Q: The target is a plasmid stabilization protein from Streptomyces, and the binder is a nanobody. Residues are numbered sequentially along each chain.

Target sequence: MHGPTSPARPRSRIVWETAALEAAARFLRDDLAGVRLLVESADLLPCGPRPAGTAAYGSPDVRRMHAGRYRLLYRVTAEGDTGGTAITVLHVGRIA

Starting nanobody: EVQLVESGGGLVQPGGSLRLSCAASGGTSSSYLTGWFRQAPGKEREFVAAILSSSGSTAYADSVKGRFTISADNSKNTAYLQMNSLKPEDTAVYYCAKIFTTSDSDWGQGTLVTVSS

Backbone model:
Amino acid sequence: MHGPTSPARPRSRIVWETAALEAAARFLRDDLAGVRLLVESADLLPCGPRPAGTAAYGSPDVRRMHAGRYRLLYRVTAEGDTGGTAITVLHVGRIA
Amino acid sequence: EVQLVESGGGLVQPGGSLRLSCAASGGTSSSYLTGWFRQAPGKEREFVAAILSSSGSTAYADSVKGRFTISADNSKNTAYLQMNSLKPEDTAVYYCAKIFTTSDSDWGQGTLVTVSS
Repeated sequence: MHGPTSPARPRSRIVWETAALEAAARFLRDDLAGVRLLVESADLLPCGPRPAGTAAYGSPDVRRMHAGRYRLLYRVTAEGDTGGTAITVLHVGRIA
Repeated sequence: EVQLVESGGGLVQPGGSLRLSCAASGGTSSSYLTGWFRQAPGKEREFVAAILSSSGSTAYADSVKGRFTISADNSKNTAYLQMNSLKPEDTAVYYCAKIFTTSDSDWGQGTLVTVSS
């Protein structure tokens, strides 16, 4: 059973918690290319919150993503009745 | 290749205000993440503030919260740091770094802020 599936305007967004953004900005000092990859990868999450290669982390709504040498933790929240997705970036760390 | 130019520094009295600008030159059309850093004599370069242009998310060092405000004008490829209630401890050379959608940039030469009575 499949009804019409063309929602007019799903509203998806991404917000970074202060600590996560501060960490990413600090990595700018010595790794501009790596931080670009991290931020570009995160910007795809509102449109596809569970990309292949990501994993649940602790609770059902928190996920872990790797982008190059960085690990990003984020929360996925449904946005009411619009069908949109809110992404909250909780933490950024450097793997190596 | 993109060059960053910091400007707006100068000598001000304690309690005064300055607005720093970080402009990109060399033809790029947008920036994504801008960070401001500062380096005082005898100290390491430290984080001051950052803004993600796509979401408007911001972050500030504890020492500047409530006094400094970072903003961006993406149509001008320029980020600003409004510095209010300046203290002598804010004296430093201020640097910006930007990530662009199509290119990277190097550090600029910085702009000197001196807060002294």

Structures and binding effects here are all computed, the latter from how a structure prediction model scores each interface; nothing is measured. The first design carries Tyr32→Phe/Gly35→Arg/Ser105→Asp, two mutations in CDR1 and one in CDR3. How does it compare with the starting nanobody?

A: Predicted affinity is far lower, so the starting nanobody remains the template. There, Tyr32 rests against the target's Val39 and Asp43, Gly35 grazes Leu28, and Ser105 grazes Leu32. With the three mutations, the model no longer places the binder with confidence. A likely contributor is Arg35, which puts a long, charged side chain where glycine had none, but the three changes are not separated.

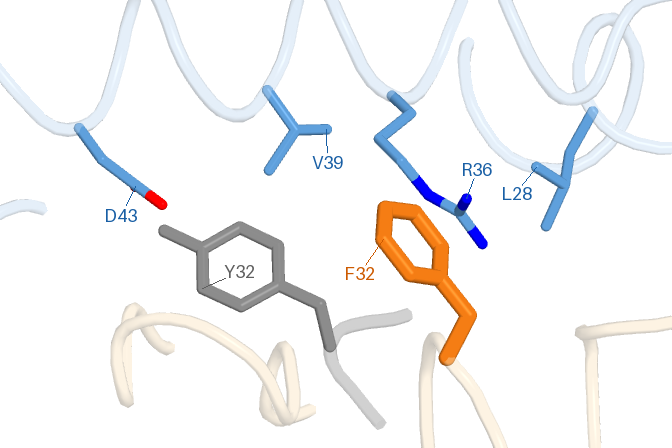
Tyr32→Phe, with the old side chain in gray, the new one in orange and the target's Leu28, Arg36, Val39 and Asp43 in blue. These views use one predicted model apiece and draw its polar contacts as dashes; the discussion ignores those that don't recur across predictions.

Q: Next is Leu33→Tyr/Ser57→Val, one mutation in CDR1 and one in CDR2. What happens?

A: This design is predicted to bind much worse, and the template stays. Leu33 sits against the target's Leu28, while the Ser57 side chain hydrogen-bonds to the backbone of Trp16 and also touches that residue. The mutant's pose is too uncertain to compare contacts. Valine cannot make serine's hydrogen bond, and tyrosine is bulkier and more polar than leucine; either could matter.

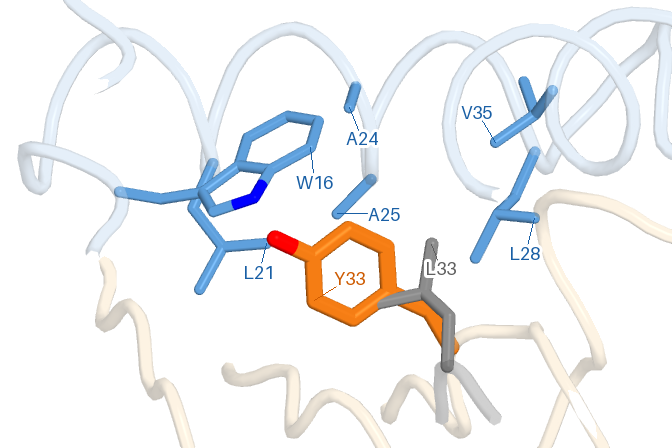
Leu33→Tyr, laid onto the earlier design's pose, with the target's Trp16, Leu21, Ala24, Ala25, Leu28 and Val35.

Q: Thr102→Gly/Ser103→Glu changes two neighbors in CDR3. Does the model favor it?

A: Yes, predicted binding is stronger, and this design becomes the template. Thr102 and Ser103 both make only slight contact with the target's Arg36. Gly102 touches Arg36 and Glu40 just as lightly, and Glu103 still only brushes Arg36. A negative charge near that arginine may help, although no salt bridge appears and the two mutations are not tested apart.

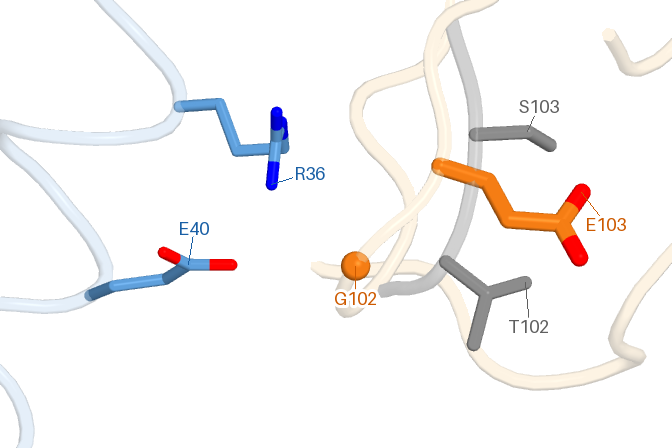
Thr102→Gly and Ser103→Glu beside the target's Arg36 and Glu40.

Q: On that template, Gly102→Val/Ser105→Tyr puts larger side chains at two CDR3 positions. What is the effect?

A: The mutations are predicted to weaken binding, so they are not kept. Val102 still grazes the target's Arg36 but leaves Glu40, and Tyr105 touches Leu32 no more firmly than Ser105 did. Nearby, Tyr32 loses Glu40, and Ile99 trades Leu32 for Val35. Phe37 gains packing on Arg29 and Ser57 on Trp16, yet the prediction still falls. The added bulk may disturb the loop without earning useful contact; which mutation matters more is unknown.

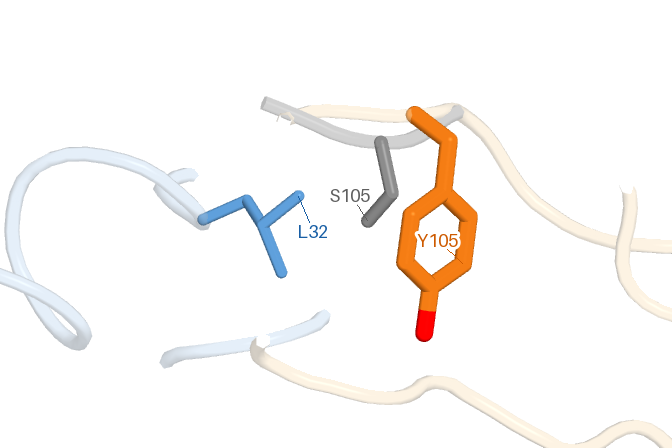
Ser105→Tyr near the target's Leu32.

Q: What about Leu52→Ala/Gly102→Ile, which trims a CDR2 side chain and enlarges one in CDR3?

A: Predicted affinity is about unchanged, and the template stays. Ala52 still rests on the target's Trp16 and Leu21, as Leu52 did. Ile102 forms a backbone hydrogen bond to Arg36, Ala50 settles on Leu21, and Ser57 packs on Trp16. Against these gains, the binder's Glu44 loses its salt bridge with Arg29. Gains and losses may roughly cancel.

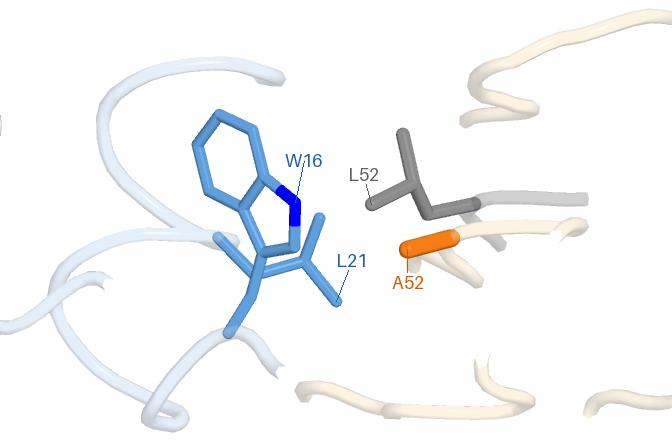
Leu52→Ala beside the target's Trp16 and Leu21.

Q: Thr58→Ser/Phe100→Tyr removes a methyl group in CDR2 and adds a hydroxyl in CDR3. Does either show an effect?

A: Together they leave predicted binding about level, and the template is unchanged. Position 58 lightly touches the target's Thr18 and Leu21 before and after; position 100 does the same with Arg36 and Glu40. Ile99 loses its packing on Leu32, without a visible penalty. Such small changes at lightly touching positions plausibly count for little.

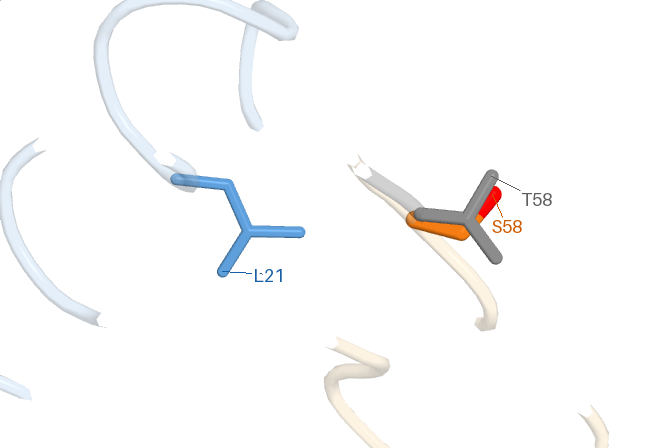
Thr58→Ser near the target's Leu21.

Q: Ala59→Gly is a single mutation in CDR2. How does it fare?

A: It is about as likely to bind as the template, by the model, and is not carried forward. Ala59 packs on the target's Leu21 and Glu22; Gly59 only skims them and Thr18. Meanwhile Ala50 comes to rest on Leu21, and the backbone of Tyr60 hydrogen-bonds to Glu22. These new contacts may make up for the missing methyl group.

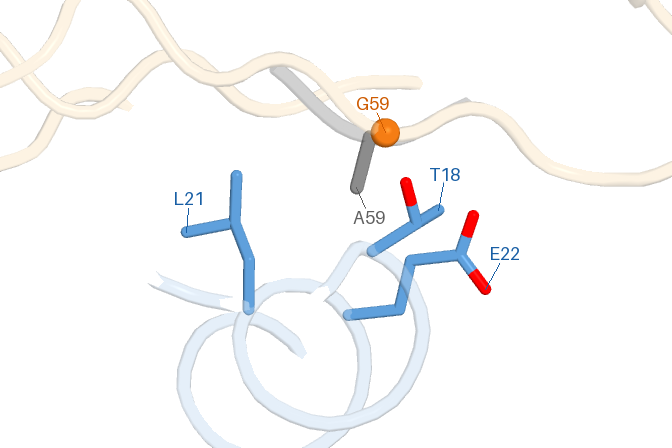
Ala59→Gly beside the target's Thr18, Leu21 and Glu22.

Q: Ser57→Gly/Ile99→Met pairs a CDR2 mutation with one in CDR3. What does the model say?

A: Predicted binding is far weaker, and the template stays. Ser57 lightly contacts the target's Val15, Trp16 and Leu21 in this template, while Gly57 keeps only Leu21. Met99 holds on to Leu32 and Arg36 and gains Val35, but gives up Leu28. Phe37 also gains Arg29. Losing the serine side chain may be costly, though methionine's greater flexibility could contribute, and the pair is not separated.

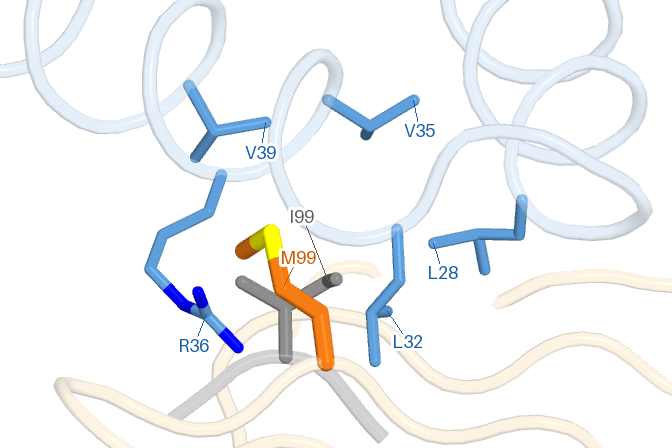
Ile99→Met with the target's Leu28, Leu32, Val35, Arg36 and Val39.

Q: Leu52→Tyr returns to the CDR2 position where alanine was tried. What does an aromatic side chain do there?

A: It is predicted to strengthen binding, and this design is the new template. Leu52 packs on the target's Trp16 and Leu21; Tyr52 keeps Trp16 and exchanges Leu21 for Val39. Around it, Phe37 gains Ala25, Ser55 gains Val15, and Ser57 packs on Trp16. As the only mutation, tyrosine can take the credit, probably because its larger aromatic ring offers more surface for contact.

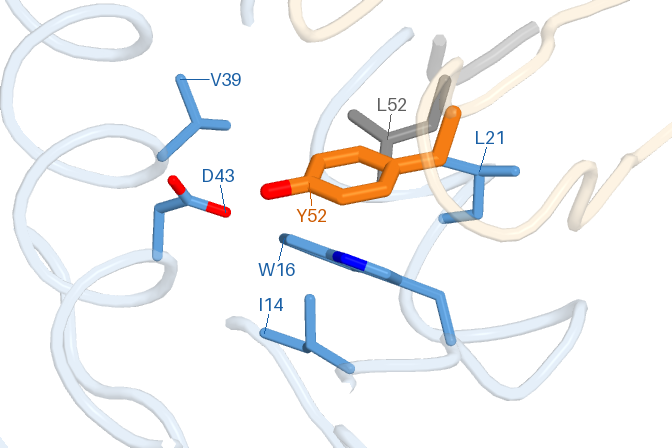
Leu52→Tyr among the target's Ile14, Trp16, Leu21, Val39 and Asp43.

Q: Now Tyr32→Leu/Ser54→Arg/Asp104→Thr, with one mutation in each CDR. Is the combination better or worse?

A: It is predicted to bind better and becomes the template. Leu32 keeps Tyr32's contact with the target's Val39 but drops Glu40 and Asp43. Ser54 merely brushes Ile14, whereas Arg54 reaches Asp43 and forms a salt bridge. Thr104 gives up Asp104's salt bridge with Arg36, yet packs on Leu32 and Arg36. Tyr52 also gains a hydrogen bond to Asp43. The new charge pair may offset the lost one, but the mutations' separate effects are unknown.

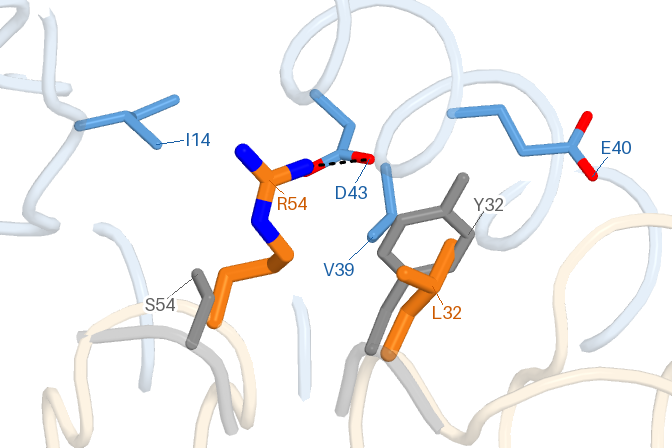
Tyr32→Leu and Ser54→Arg near the target's Ile14, Val39, Glu40 and Asp43.

Q: Ser31→Thr/Leu33→Ile makes two modest changes in CDR1. Do they move the prediction?

A: No, predicted affinity stays about the same, and so does the template. Position 31 has no steady contact with the target in either version. Ile33 rests on Val39 where Leu33 rested on Leu28, and Arg54 loses its packing on Asp43. Isoleucine and leucine are similar in size and greasiness, which may be why the swap costs little.

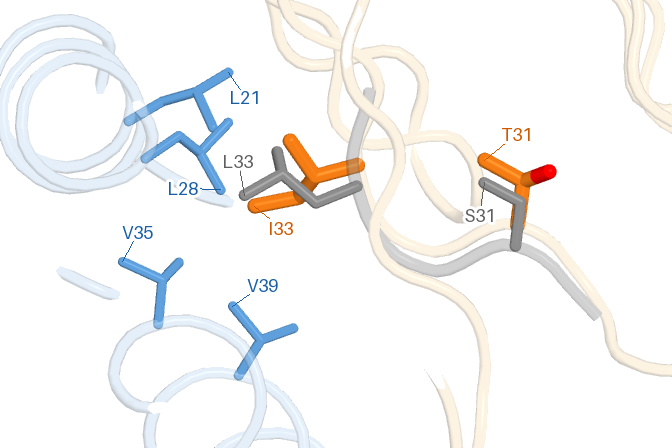
Leu33→Ile and Ser31→Thr, with the target's Leu21, Leu28, Val35 and Val39.

Q: Ile99→Val shortens a CDR3 side chain, with nothing else changed. What follows?

A: Predicted binding is about equal, and the template stays. Ile99 packs on the target's Leu28, Leu32, Val35 and Arg36, while Val99 keeps only Arg36 at that level. Such a loss would suggest a penalty, so the contacts do not explain the level result.

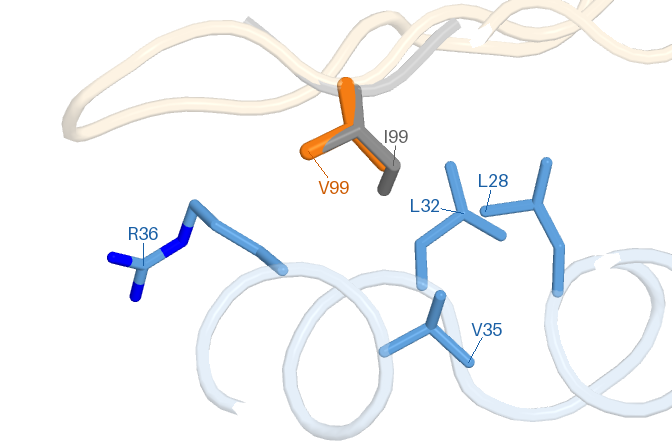
Ile99→Val beside the target's Leu28, Leu32, Val35 and Arg36.

Q: Leu33→Ala/Gly35→Arg/Ser105→Val revisits three positions from earlier designs. How does this version do?

A: It is much less likely to bind, by the model, and is set aside. Leu33 packs on the target's Leu28, Gly35 grazes the same residue, and Ser105 grazes Leu32. In the mutant, the predicted placement is too unsure to read any of these contacts. Alanine offers less greasy surface than leucine, and Arg35 again brings bulk and charge; both are plausible causes, neither proven.

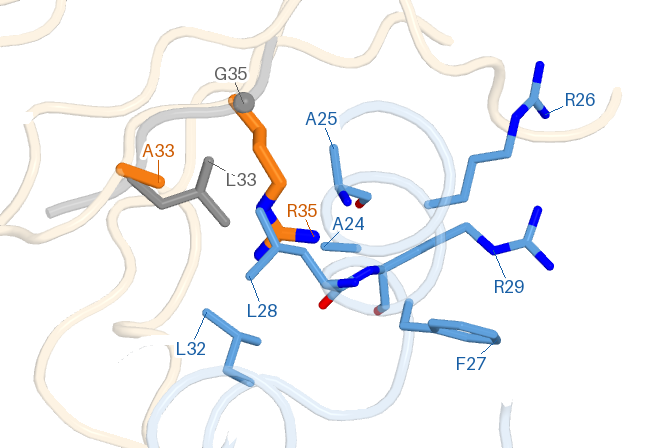
Gly35→Arg and Leu33→Ala, laid onto the earlier design's pose, with the target's Ala24, Ala25, Arg26, Phe27, Leu28, Arg29 and Leu32.

Q: Leu33→His changes that CDR1 position alone. What is its effect?

A: Predicted affinity drops sharply, and the template stays. Leu33's packing on the target's Leu28 cannot be compared with anything, because the histidine version yields no dependable pose. With no other mutation present, the drop belongs to histidine. A polar ring probably suits this greasy neighborhood poorly.

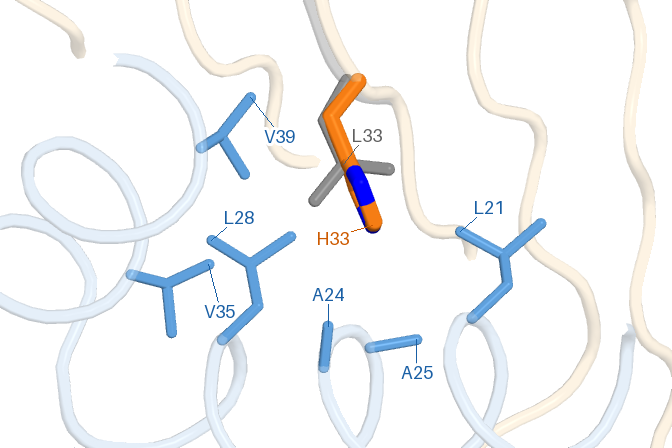
Leu33→His among the target's Leu21, Ala24, Ala25, Leu28, Val35 and Val39.

Q: Leu33→Ile/Ile99→Val combines two swaps between greasy side chains. Does the pair matter?

A: The model sees little difference in binding, so the template is retained. Ile33 moves from the target's Leu28 to Leu21, and Ala50 also packs on Leu21. Val99 keeps its packing on Arg36 but not on Leu28, Leu32 or Val35. The new contacts at Leu21 may balance that loss.

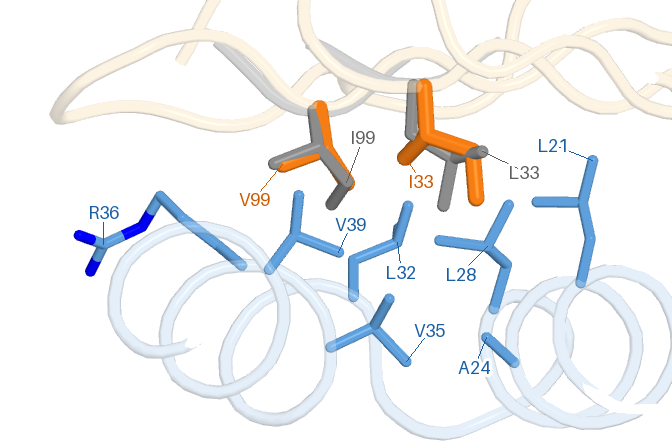
Ile99→Val and Leu33→Ile, with the target's Leu21, Ala24, Leu28, Leu32, Val35, Arg36 and Val39.

Q: Thr58→Ile replaces a polar CDR2 side chain with a greasy one. Is there a change?

A: Hardly any: predicted binding is about the same, and the template stays. Both threonine and isoleucine only skim the target's Thr18 and Leu21. The extra greasy surface seems to find no firm partner, which fits the flat result.

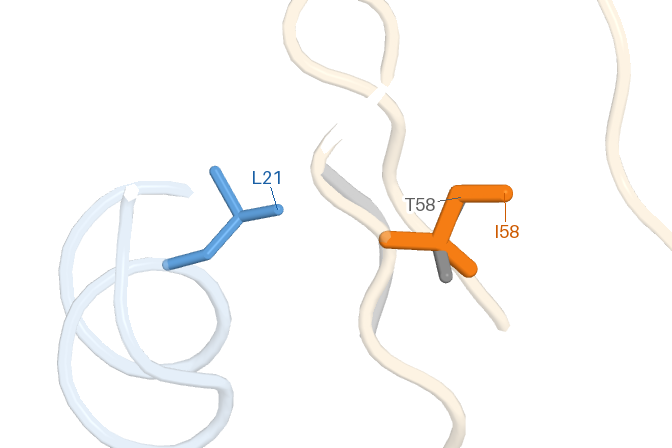
Thr58→Ile near the target's Leu21.

Q: Leu33→Ile/Ser105→Gly pairs isoleucine in CDR1 with a smaller residue in CDR3. Where does that lead?

A: Predicted affinity is higher, and this design becomes the template. Ile33 packs on the target's Leu21 and Val39 instead of Leu28, while Gly105 still just touches Leu32. Ala50 gains Leu21. Arg54 shifts its packing from Asp43 to Ile14, and its side chain hydrogen-bonds to Asp43's backbone. Thr104 loses its packing on Arg36. Isoleucine brought no gain in two earlier pairings, so Gly105 may contribute, but it is never tested alone.

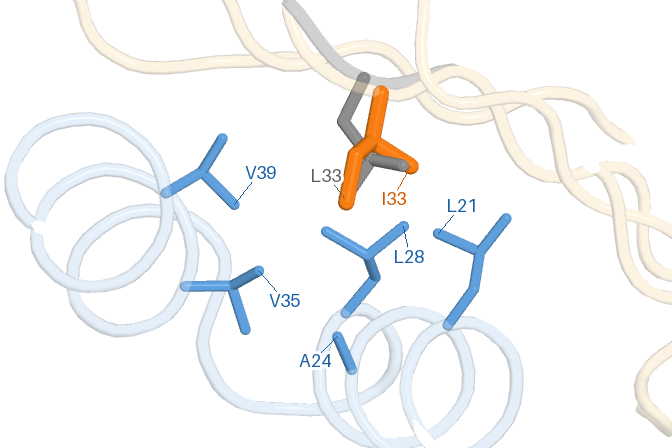
Leu33→Ile among the target's Leu21, Ala24, Leu28, Val35 and Val39.

Q: Leu32→Phe/Arg54→Thr alters one position in CDR1 and one in CDR2. How does it compare with this template?

A: Predicted binding is much weaker, and the mutations are rejected. Phe32 keeps the target's Val39 and adds Glu40 and Asp43, but Thr54 only grazes Ser12, losing Arg54's contacts with Ile14 and Asp43. Tyr52 loses Val39 and its hydrogen bond to Asp43, and Phe37 loses Arg29; Thr104 regains Arg36. Removing the positive charge near Asp43 is a plausible cause, though Phe32 is not ruled out.

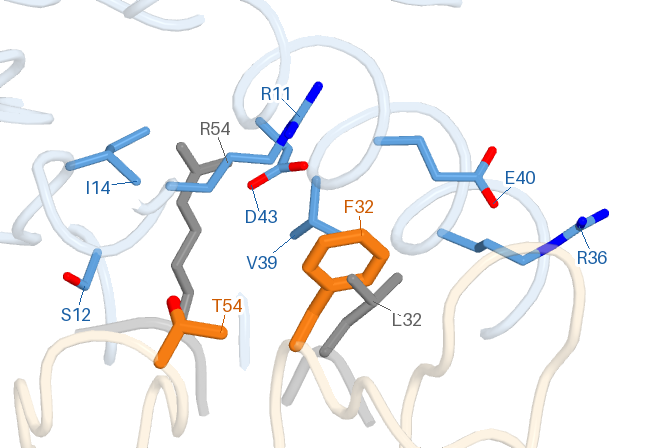
Leu32→Phe and Arg54→Thr, with the target's Arg11, Ser12, Ile14, Arg36, Val39, Glu40 and Asp43.

Q: Which design is best overall, and what separates it from the start?

A: The best is the template with Ile33 and Gly105, predicted to bind far better than the starting nanobody. It also carries Leu32, Tyr52, Arg54, Gly102, Glu103 and Thr104.

Final sequence: EVQLVESGGGLVQPGGSLRLSCAASGGTSSSLITGWFRQAPGKEREFVAAIYSRSGSTAYADSVKGRFTISADNSKNTAYLQMNSLKPEDTAVYYCAKIFTGETGDWGQGTLVTVSS

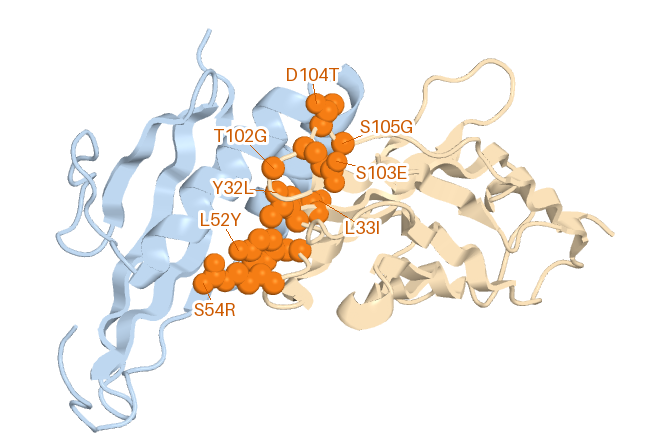
The whole final complex, with the target in pale blue, the binder in pale orange and the side chains that differ from the start as orange spheres.

Q: What, then, does this target want from a binder?

A: The predictions favor greasy contact with the target's helices, a firm hold on its strand around Trp16, and a positive charge near Asp43.

Position 33 needs a medium-sized greasy side chain. Leucine and isoleucine both serve, while histidine alone is predicted to be very damaging; tyrosine and alanine also appear in much weaker designs, but with other mutations. At 99, isoleucine or valine is a reasonable choice, and methionine is doubtful.

Position 52 favors tyrosine, which improves the prediction by itself and in the final design reaches Ile14, Trp16, Leu21, Val39 and Asp43. Arginine at 54 looks valuable beside Asp43, though it arrives and leaves in company. Serine at 57 is best kept: its side chain hydrogen-bonds to Trp16's backbone, and both designs that replace it fall far, each with a second mutation.

Small residues look safest at 35 and 105. Arginine at 35 and larger side chains at 105 occur only in weaker designs, always in combinations. Glycine at 102 with glutamate at 103 is favored as a pair. Positions 58 and 59 appear forgiving of the small changes tried, so they are less promising places to seek large predicted gains.